The target is the Ras-related protein Rab-34: MNILAPVRRDRVLAELPQCLKKEAALHVRKDFHPRVTCACQEHRTGTVGFKISKVIVVGDLSVGKTCLINRFCKDTFDKNYKATIGVDFEMERFEVLGVPFSLQLWDTAGQERFKCIASTYYRGAQAIIIVFNLNDVASLEHTKQWLTDALKENDPSNVLLFLVGSKKDLSTPAQYSLMEKDALKVAQEIKAEYWAVSSLTGENVREFFFRVAALTFEANVLADVEKSGARHIADVVRINSDDKNLYLTASKKKATCCP

The starting binder is a nanobody, numbered sequentially along its chain: QVQLVESGGGLVQAGGSLRLSCAASGSIDSILLAGWYRQAPGKQRELVATIYIDGDTEYADSVKGRFTISRDNAKNTVYLQMNSLKPEDTAVYYCRHYIFVGYRVKEYWGQGTQVTVSS

Modelled complex:
């Protein structure tokens, strides 16, 4: 084999998965940002870099963080390796717009009972998934504290925020509707994308993590494009303009990176 | 466009008090976290105090018990109450906030306000 085994067919992404609720979504586009698409097309003609995004999963002890991760990631990491070093993370391989990508999911399971979550769990996160129990208002109320704890070890500027309600299978439709109103308010306050899932039934679990993977990939590639632009200041300044009419005044607009 | 403007600096005797203010102007959504830094002549800029979205606070050891950070979300203003001032507190004080602009978080710095504590 050349270098890597093929990713699972269901882990090949060509479009952005939809958000659950437009009222609390990081964005509602159905397509990747045009600059991301262009950059990925250019990579298909040459050596493709491997990309990883670290995602931390936080929330009260009983909200089912480990179950959520395991429902999605089953058999994606060497259990012997994880058990040997005592590190609770899973790796999921994707191919996004033809580019290999890995989602690294860090689980704080068991650490919160000691009131000490190691800084290495938090550092370097590109996304924070805050999990609450859809049937436990207190777990929703703790969301800002969990966010605060995670932010103490991260640069807030480039971190994507997700608010995830677990155990949806335990809610009646009426109970869910009431909790959803409160959860959307919290998600809007902290500028997080809201999701509701059930690890028991699998409802929305795959869709959620595909959305996380796609959005963290997009953010990762956009950051790379901005770095490359800084090294080529003259060309990138004209390409990275917000004014569509700068296309007429510059030889290398954003369109130069698209076929 | 967001701008941070510090005020409240000045000259004060050792043991005195000052209250610094950092007002955010422009169209902002909310302040995710806010903080104060200081830089004494010839030294590196150091963190003094931070206040988070949940109201939790952190302080440098050198100012614990003497300084209090607070925020007024209605005025988009963050305060630093500085009590029992020492000559070692002499520095330019900068506010630095992470502010939501839509669903993006951006870092903003004020231009600084001088605090001078005479012995």
């Amino acid at each position: 084999m050349n270098i890597l085994a093929p990713v699972r067919r269901d882990r090949v992404l060509a479009e952005l998965p939809q958000c659950l609720k437009k009222e609390a979504a990081l964005h509602v586009r159905k397509d990747f940002h045009p600059r991301v698409t262009c950059a990925c097309q250019e990579h298909r003609t040459g050596t493709v870099g491997f990309k990883i995004s670290k995602v931390i999963v936080v929330g009260d002890l009983s909200v089912g963080k480990t179950c959520l991760i395991n429902r999605f990631c089953k058999d994606t990491f060497d259990k012997n390796y994880k058990a040997t070093i005592g590190v609770d993370f899973e790796m999921e391989r994707f191919e996004v717009l033809g580019v290999p990508f890995s989602l690294q999911l860090w689980d704080t399971a068991g650490q919160e009972r000691f009131k000490c979550i190691a800084s290495t769990y938090y550092r370097g996160a590109q996304a924070i998934i805050i999990v609450f129990n859809l049937n436990d208002v207190a777990s929703l109320e703790h969301t800002k504290q969990w966010l605060t704890d995670a932010l103490k070890e991260n640069d807030p500027s480039n971190v994507l925020l997700f608010l995830v309600g677990s155990k949806k299978d335990l809610s009646t439709p009426a109970q869910y509707s009431l909790m959803e109103k409160d959860a959307l308010k919290v998600a809007q306050e902290i500028k997080a994308e809201y999701w509701a899932v059930s690890s028991l039934t699998g409802e929305n679990v795959r869709e959620f993590f595909f959305r996380v993977a796609a959005l963290t990939f997009e953010a990762n590639v956009l950051a790379d494009v901005e770095k490359s632009g800084a090294r080529h200041i003259a060309d990138v300044v004209r390409i990275n303009s917000d004014d569509k009419n700068l296309y007429l005044t510059a030889s290398k607009k954003k369109a130069t990176c698209c076929p | 466009q967001v701008q941070l403007v510090e005020s409240g600096g000045g000259l004060v005797q050792a043991g005195g008090s000052l209250r610094l203010s950092c007002a955010a102007s422009g169209s902002i959504d909310s302040i995710l976290l806010a903080g104060w830094y200081r830089q004494a002549p010839g030294k590196q800029r150091e963190l003094v105090a931070t206040i988070y979205i949940d109201g939790d606070t952190e302080y440098a050891d050198s100012v614990k018990g003497r300084f209090t950070i607070s925020r007024d979300n209605a005025k988009n203003t963050v305060y630093l109450q500085m009590n029992s001032l020492k000559p070692e507190d002499t520095a330019v004080y900068y506010c630095r906030h992470y502010i939501f602009v839509g669903y993006r978080v951006k870092e903003y710095w004020g231009q600084g306000t001088q605090v001078t504590v005479s012995s």

All structures and binding changes described here are computed predictions, not experimental observations.

## Design 1: position 105

What does Val105→Trp in the binder's CDR3 do?

Computed binding goes up sharply. Valine rests against the target's Pro156 and Ser157, whereas tryptophan keeps Pro156 and reaches Ile190 and Lys191. Its broad ring probably covers nonpolar surface that valine cannot span. The binder's Leu32 also gains Pro156, while its Asp29, Phe100 and Tyr103 each give up some packing. This becomes the working design.

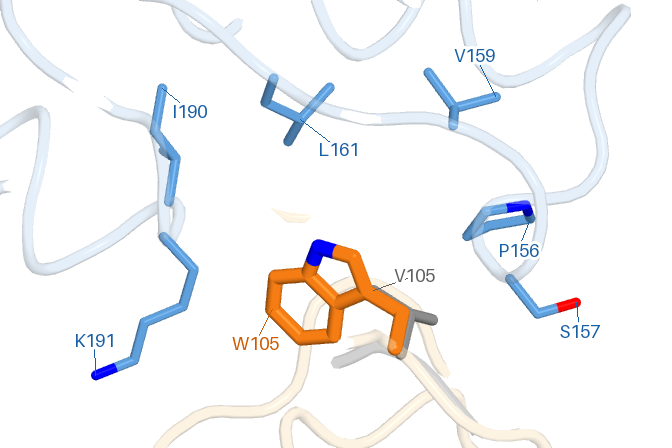
Val105→Trp near the target's Pro156, Ile190 and Lys191, with the old side chain gray, the new one orange and target residues blue. Here and below, any dashes link polar atoms that lie close in one sampled model; a bond that most other predictions lack is treated as absent in the text.

## Design 2: position 58

How does Glu58→Gln in CDR2 fare?

The change is predicted to be harmless, but no help. Glutamate forms a salt bridge with the target's Lys152, and neutral glutamine only lies against it. The binder's Ile53 also leaves the target's Lys144. The charge pair seems to add little, and Glu58 stays.

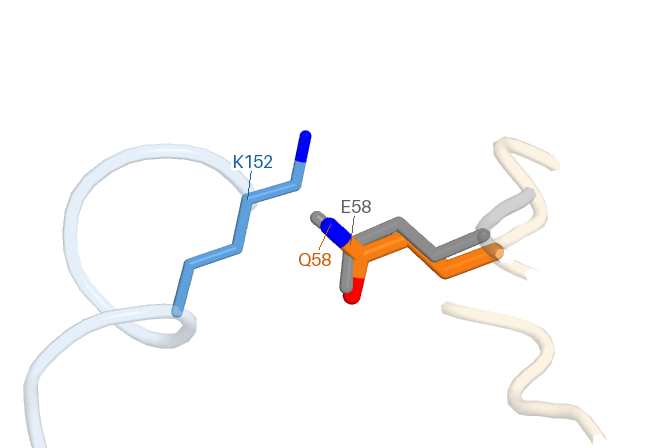
Glu58→Gln beside the target's Lys152.

## Design 3: position 98

What follows from Tyr98→Ser in CDR3?

The design comes out far behind in the prediction. Tyrosine hydrogen-bonds to the target's Asp155 and leans on Pro156. With serine, no reliable binding arrangement emerges. Serine has a hydroxyl too, but presumably lacks the reach and ring surface to do the same job. Tyr98 is kept.

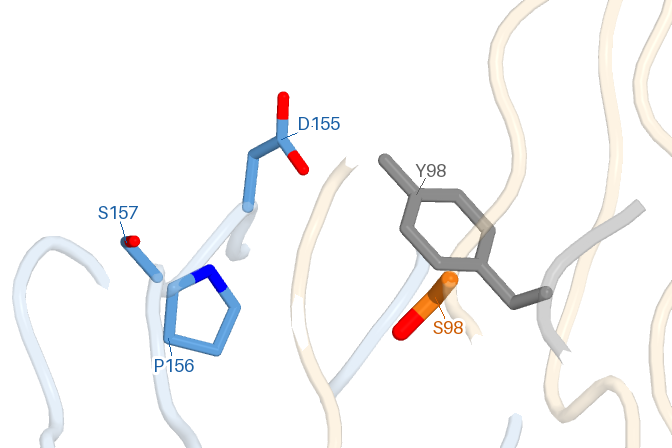
Tyr98→Ser near the target's Asp155, Pro156 and Ser157.

## Design 4: position 103

What is the effect of Tyr103→Arg in CDR3?

Computed binding holds about level. Tyrosine lies against His27 in a target loop, while arginine hydrogen-bonds to the neighboring backbone at Ala25 and Leu26. Either the interactions are of similar value or neither matters much. The working design keeps tyrosine.

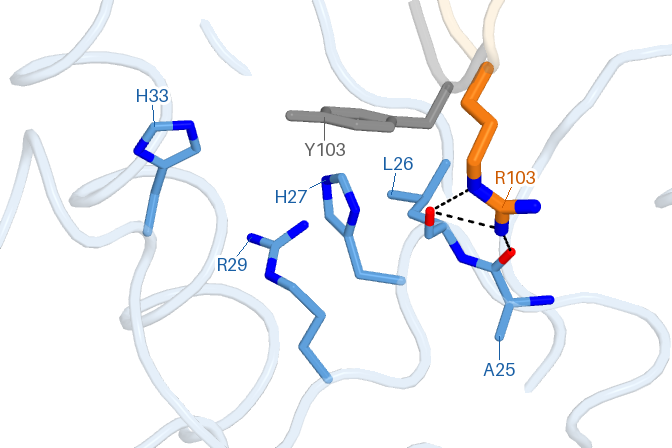
Tyr103→Arg beside the target's Ala25, Leu26 and His27.

## Design 5: position 29

Where does Asp29→Ser in CDR1 leave the binder?

It comes out ahead in the prediction. The starting binder's Asp29 has a salt bridge to the target's Lys191, but in the working design it only grazes that lysine, as does serine. The contacts do not explain the gain, though a charge without a firm partner may be a burden near an interface. Ser29 is carried forward.

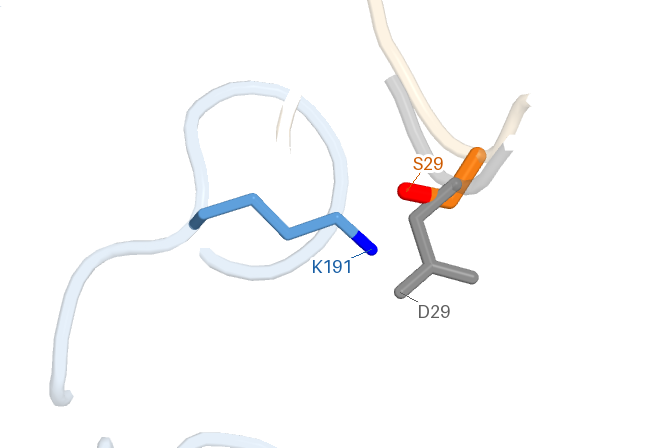
Asp29→Ser near the target's Lys191.

## Design 6: position 103

What happens with Tyr103→Thr?

Computed binding is essentially unchanged. The much smaller threonine touches the target's His27 just as tyrosine does. Together with the arginine result, this suggests that the position does not need an aromatic ring. Tyr103 remains.

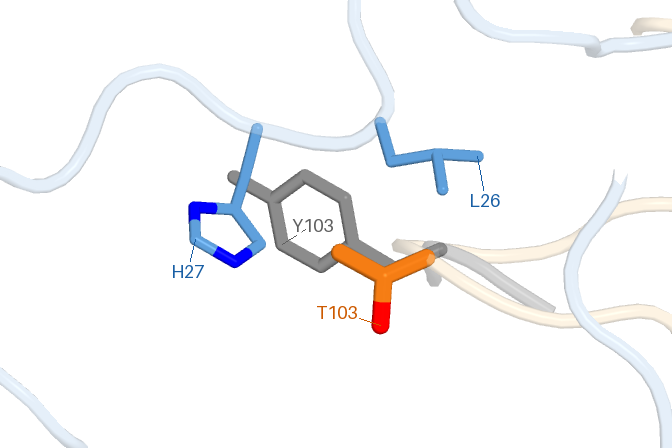
Tyr103→Thr next to the target's Leu26 and His27.

## Design 7: position 54

How does the binder respond to Asp54→Tyr in CDR2?

The change is predicted to be helpful. Aspartate sits against Lys144, Gln145 and Thr148 on one target helix, hydrogen-bonding to Thr148. Tyrosine keeps Lys144 and extends to Glu189 and Ile190 on another, hydrogen-bonding to Glu189. A long ring with a polar tip seems well suited to spanning the two. The binder's Asp56 picks up Thr148, while its Ile53 loses Ile190. Tyr54 joins the working design.

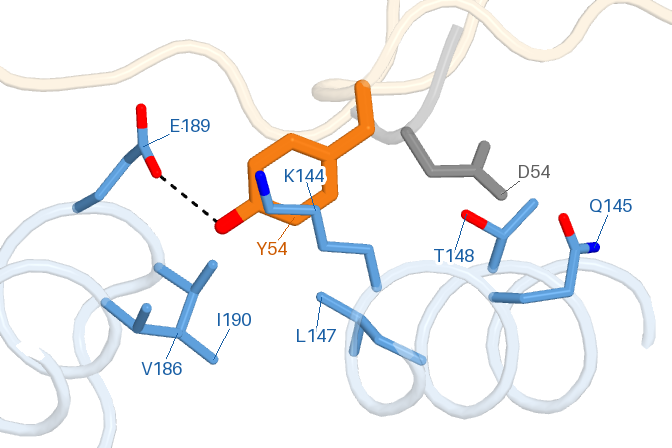
Asp54→Tyr among the target's Lys144, Gln145, Thr148, Glu189 and Ile190.

## Design 8: position 54

What does Tyr54→Leu do?

Computed binding goes down steeply. Leucine touches the target's Lys144 and Gln145 but loses Ile190 and Glu189, hydrogen bond included. The binder shifts, and new contacts from its Ile53, Tyr103 and Arg104 do not compensate. Hydrophobicity alone appears insufficient here, although this swap cannot separate the value of tyrosine's ring from that of its hydroxyl. Tyr54 stays.

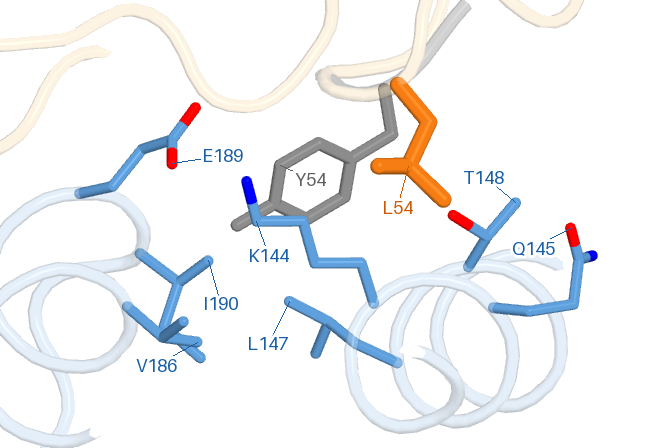
Tyr54→Leu near the target's Lys144, Gln145, Glu189 and Ile190.

## Design 9: position 58

How does Glu58→Gln fare with Ser29 and Tyr54 in the binder?

Once more, computed binding hardly moves. Glutamine gives up the salt bridge but stays against the target's Lys152, and the binder's Tyr103 gains the target's Leu26. The charge looks dispensable in both settings. The working design retains Glu58.

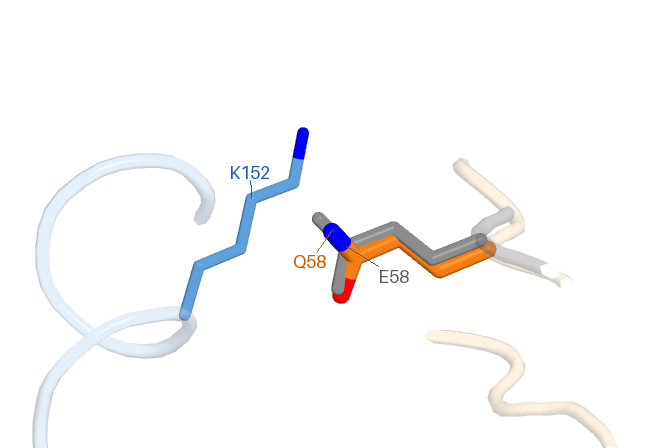
Glu58→Gln with the target's Lys152.

## Design 10: position 58

What comes of Glu58→Asp?

The prediction puts the two designs about even. Aspartate keeps the negative charge but is shorter, and has no stable contact with the target. Even the packing against the target's Lys152 seems expendable, perhaps because the binder's Asp56 also pairs with that lysine. Glu58 is left in place.

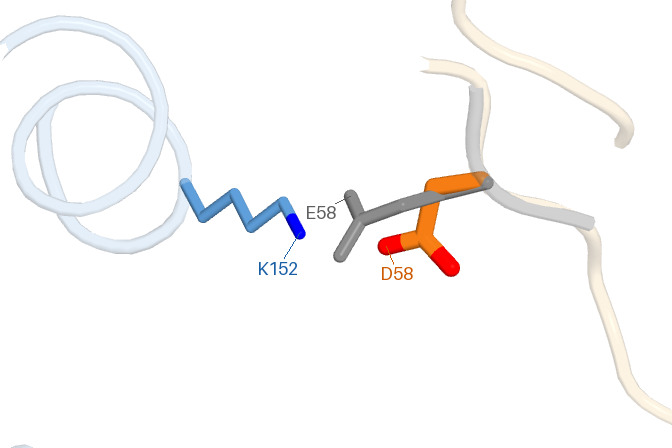
Glu58→Asp near the target's Lys152.

## Design 11: position 52

What is the result of Tyr52→Asp in CDR2?

The change is predicted to be very harmful. Tyrosine lies across the target's helical Thr148, Leu151 and Lys152, whereas aspartate only brushes Thr148. The binder repositions: its Leu32 and Leu33 find new partners, but its Ser30 loses a hydrogen bond to the backbone of the target's Glu189. This patch apparently needs broad packing, which a short acid cannot supply even with a lysine nearby. Tyr52 is kept.

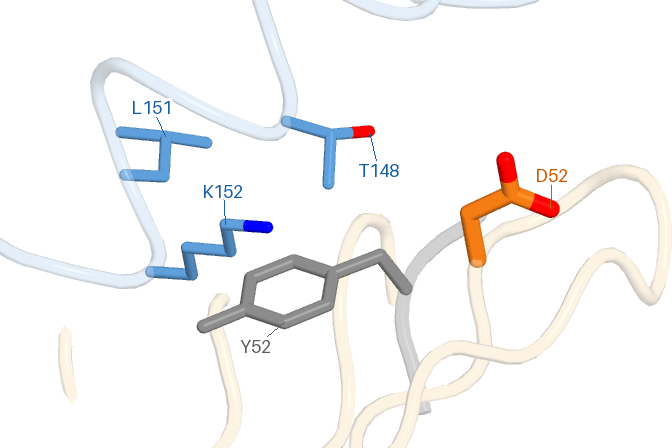
Tyr52→Asp against the target's Thr148, Leu151 and Lys152.

## Design 12: position 105

What happens when Trp105→Val restores the starting residue?

Computed binding goes down. Valine keeps the target's Pro156 and regains Ser157, but no longer reaches Ile190 or Lys191. The binder shifts, its Ser30 leaves the target's Glu189 and Lys191, and its Phe100 moves onto Ile190 without making up the loss. The large ring evidently still matters alongside the other changes, so Trp105 stays.

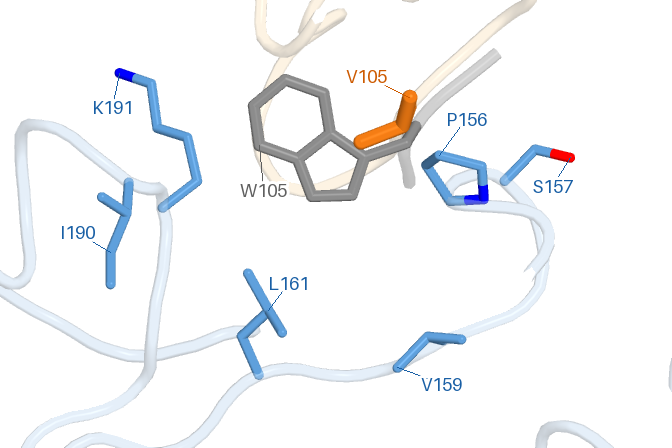
Trp105→Val near the target's Pro156, Ser157, Ile190 and Lys191.

## Design 13: position 98

How does Tyr98→Arg turn out?

The design falls far behind in the prediction. Tyrosine packs against the target's Asp155 and Pro156 and hydrogen-bonds to the aspartate. Arginine could in principle pair with that acid, yet the model finds no dependable placement for the binder. Since serine also fares badly, tyrosine's rigid ring and the placement of its hydroxyl probably matter more than polarity or length alone. Tyr98 remains.

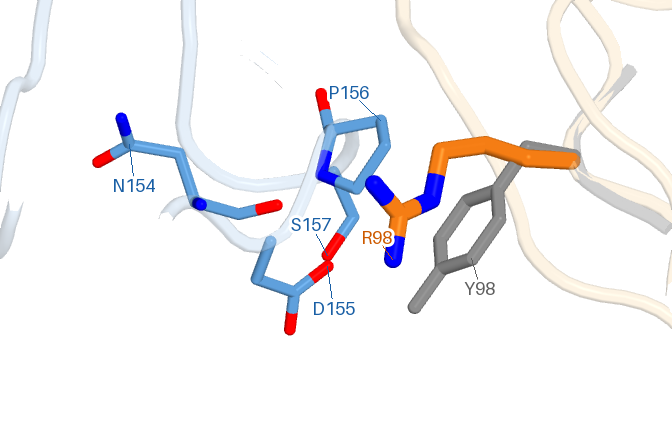
Tyr98→Arg, laid onto the working design's pose, near the target's Asp155 and Pro156.

## Design 14: position 105

What does Trp105→Thr bring?

A large drop in computed binding follows. Threonine hydrogen-bonds to the target's backbone at Pro156 and Asn158, but tryptophan's packing on Pro156, Ile190 and Lys191 disappears. The binder moves, and its Ser30 and Tyr54 both lose their hydrogen bonds to the target's Glu189. As with valine, a small side chain seems unable to span this surface, and the new polar contacts are a poor substitute. Trp105 is retained.

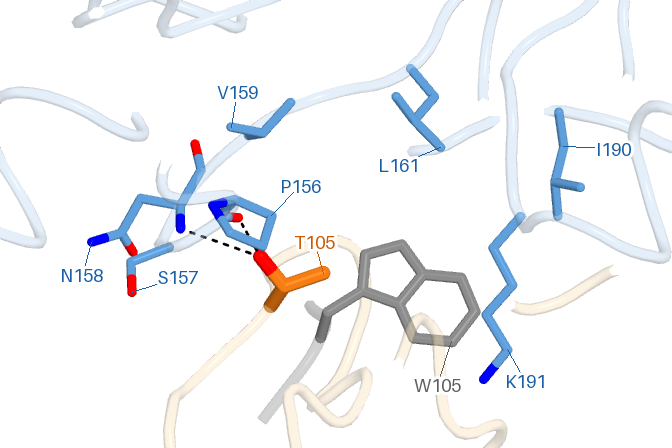
Trp105→Thr among the target's Pro156, Asn158, Ile190 and Lys191.

## Design 15: position 33

What is the effect of Leu33→Asp in CDR1?

Computed binding goes down a long way. Leucine rests on the target's Pro156, and with aspartate the binder has no trustworthy modelled position. A likely reason is that a charge is costly to bury against proline's nonpolar ring, though the change could also disturb the binder's own loop. Leu33 stays.

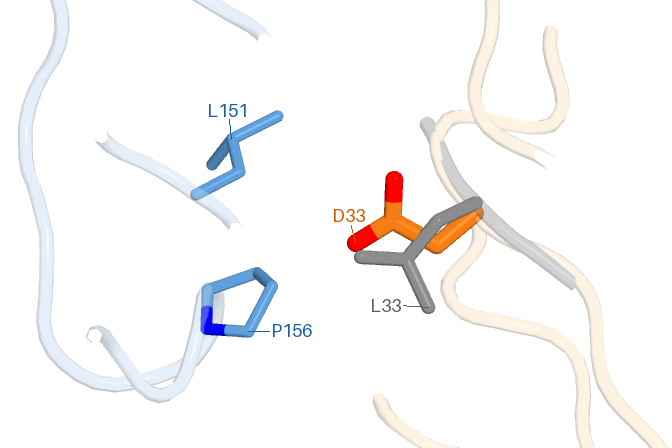
Leu33→Asp, laid onto the working design's pose, near the target's Leu151 and Pro156.

## Design 16: position 53

How does Ile53→Met in CDR2 fare?

The change is predicted to be harmful. Isoleucine touches the target's Glu189, and methionine keeps that contact while adding Ile190. The contacts do not account for the decline, though methionine's greater flexibility may carry a cost. Ile53 is kept.

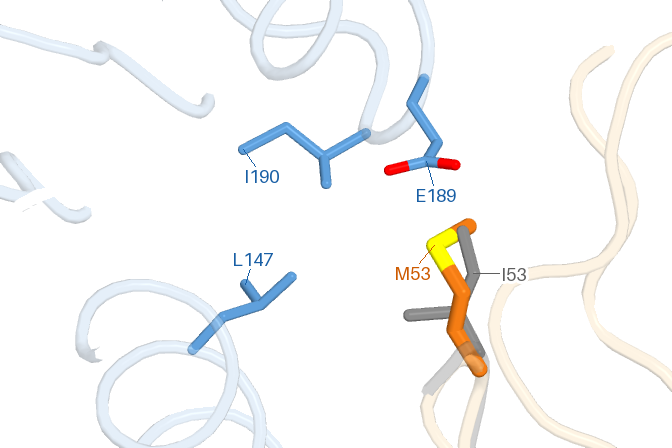
Ile53→Met beside the target's Glu189 and Ile190.

## What the predictions favor

The best design overall carries Asp29→Ser + Asp54→Tyr + Val105→Trp. It comes out far ahead of the starting nanobody in the prediction, with a confidently modelled interface.

Its sequence is: QVQLVESGGGLVQAGGSLRLSCAASGSISSILLAGWYRQAPGKQRELVATIYIYGDTEYADSVKGRFTISRDNAKNTVYLQMNSLKPEDTAVYYCRHYIFVGYRWKEYWGQGTQVTVSS

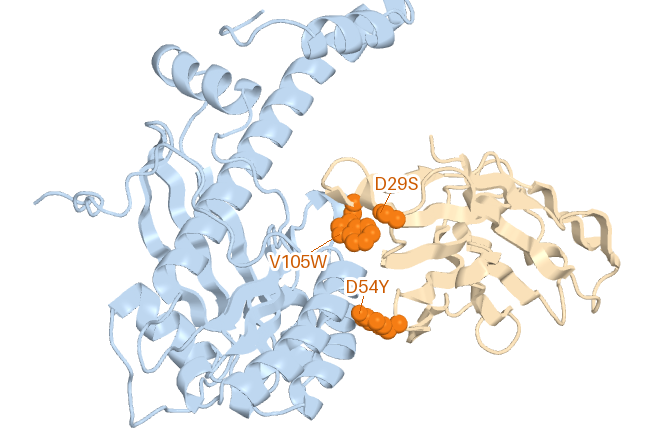
The whole final complex, with the target pale blue, the binder pale orange and side chains that differ from the start shown as orange spheres.

The predictions favor large aromatic side chains at four binder positions. Trp105 spans the target's Pro156, Ile190 and Lys191. Tyr98 packs on the target's Pro156 and hydrogen-bonds to Asp155. Tyr52 covers the target's Thr148, Leu151 and Lys152, and Tyr54 links the target's Lys144 to Glu189 and Ile190, with a hydrogen bond to the glutamate.

Around these, the binder does better in the model with nonpolar leucine than aspartate at 33, isoleucine than methionine at 53, and neutral serine than aspartate at 29. Binder positions 58 and 103 tolerate every replacement tried, so their contacts appear secondary.

The changes to avoid are those that shrink the aromatic residues, put a charge against the target's Pro156, or trade broad packing for a possible salt bridge or a few backbone hydrogen bonds.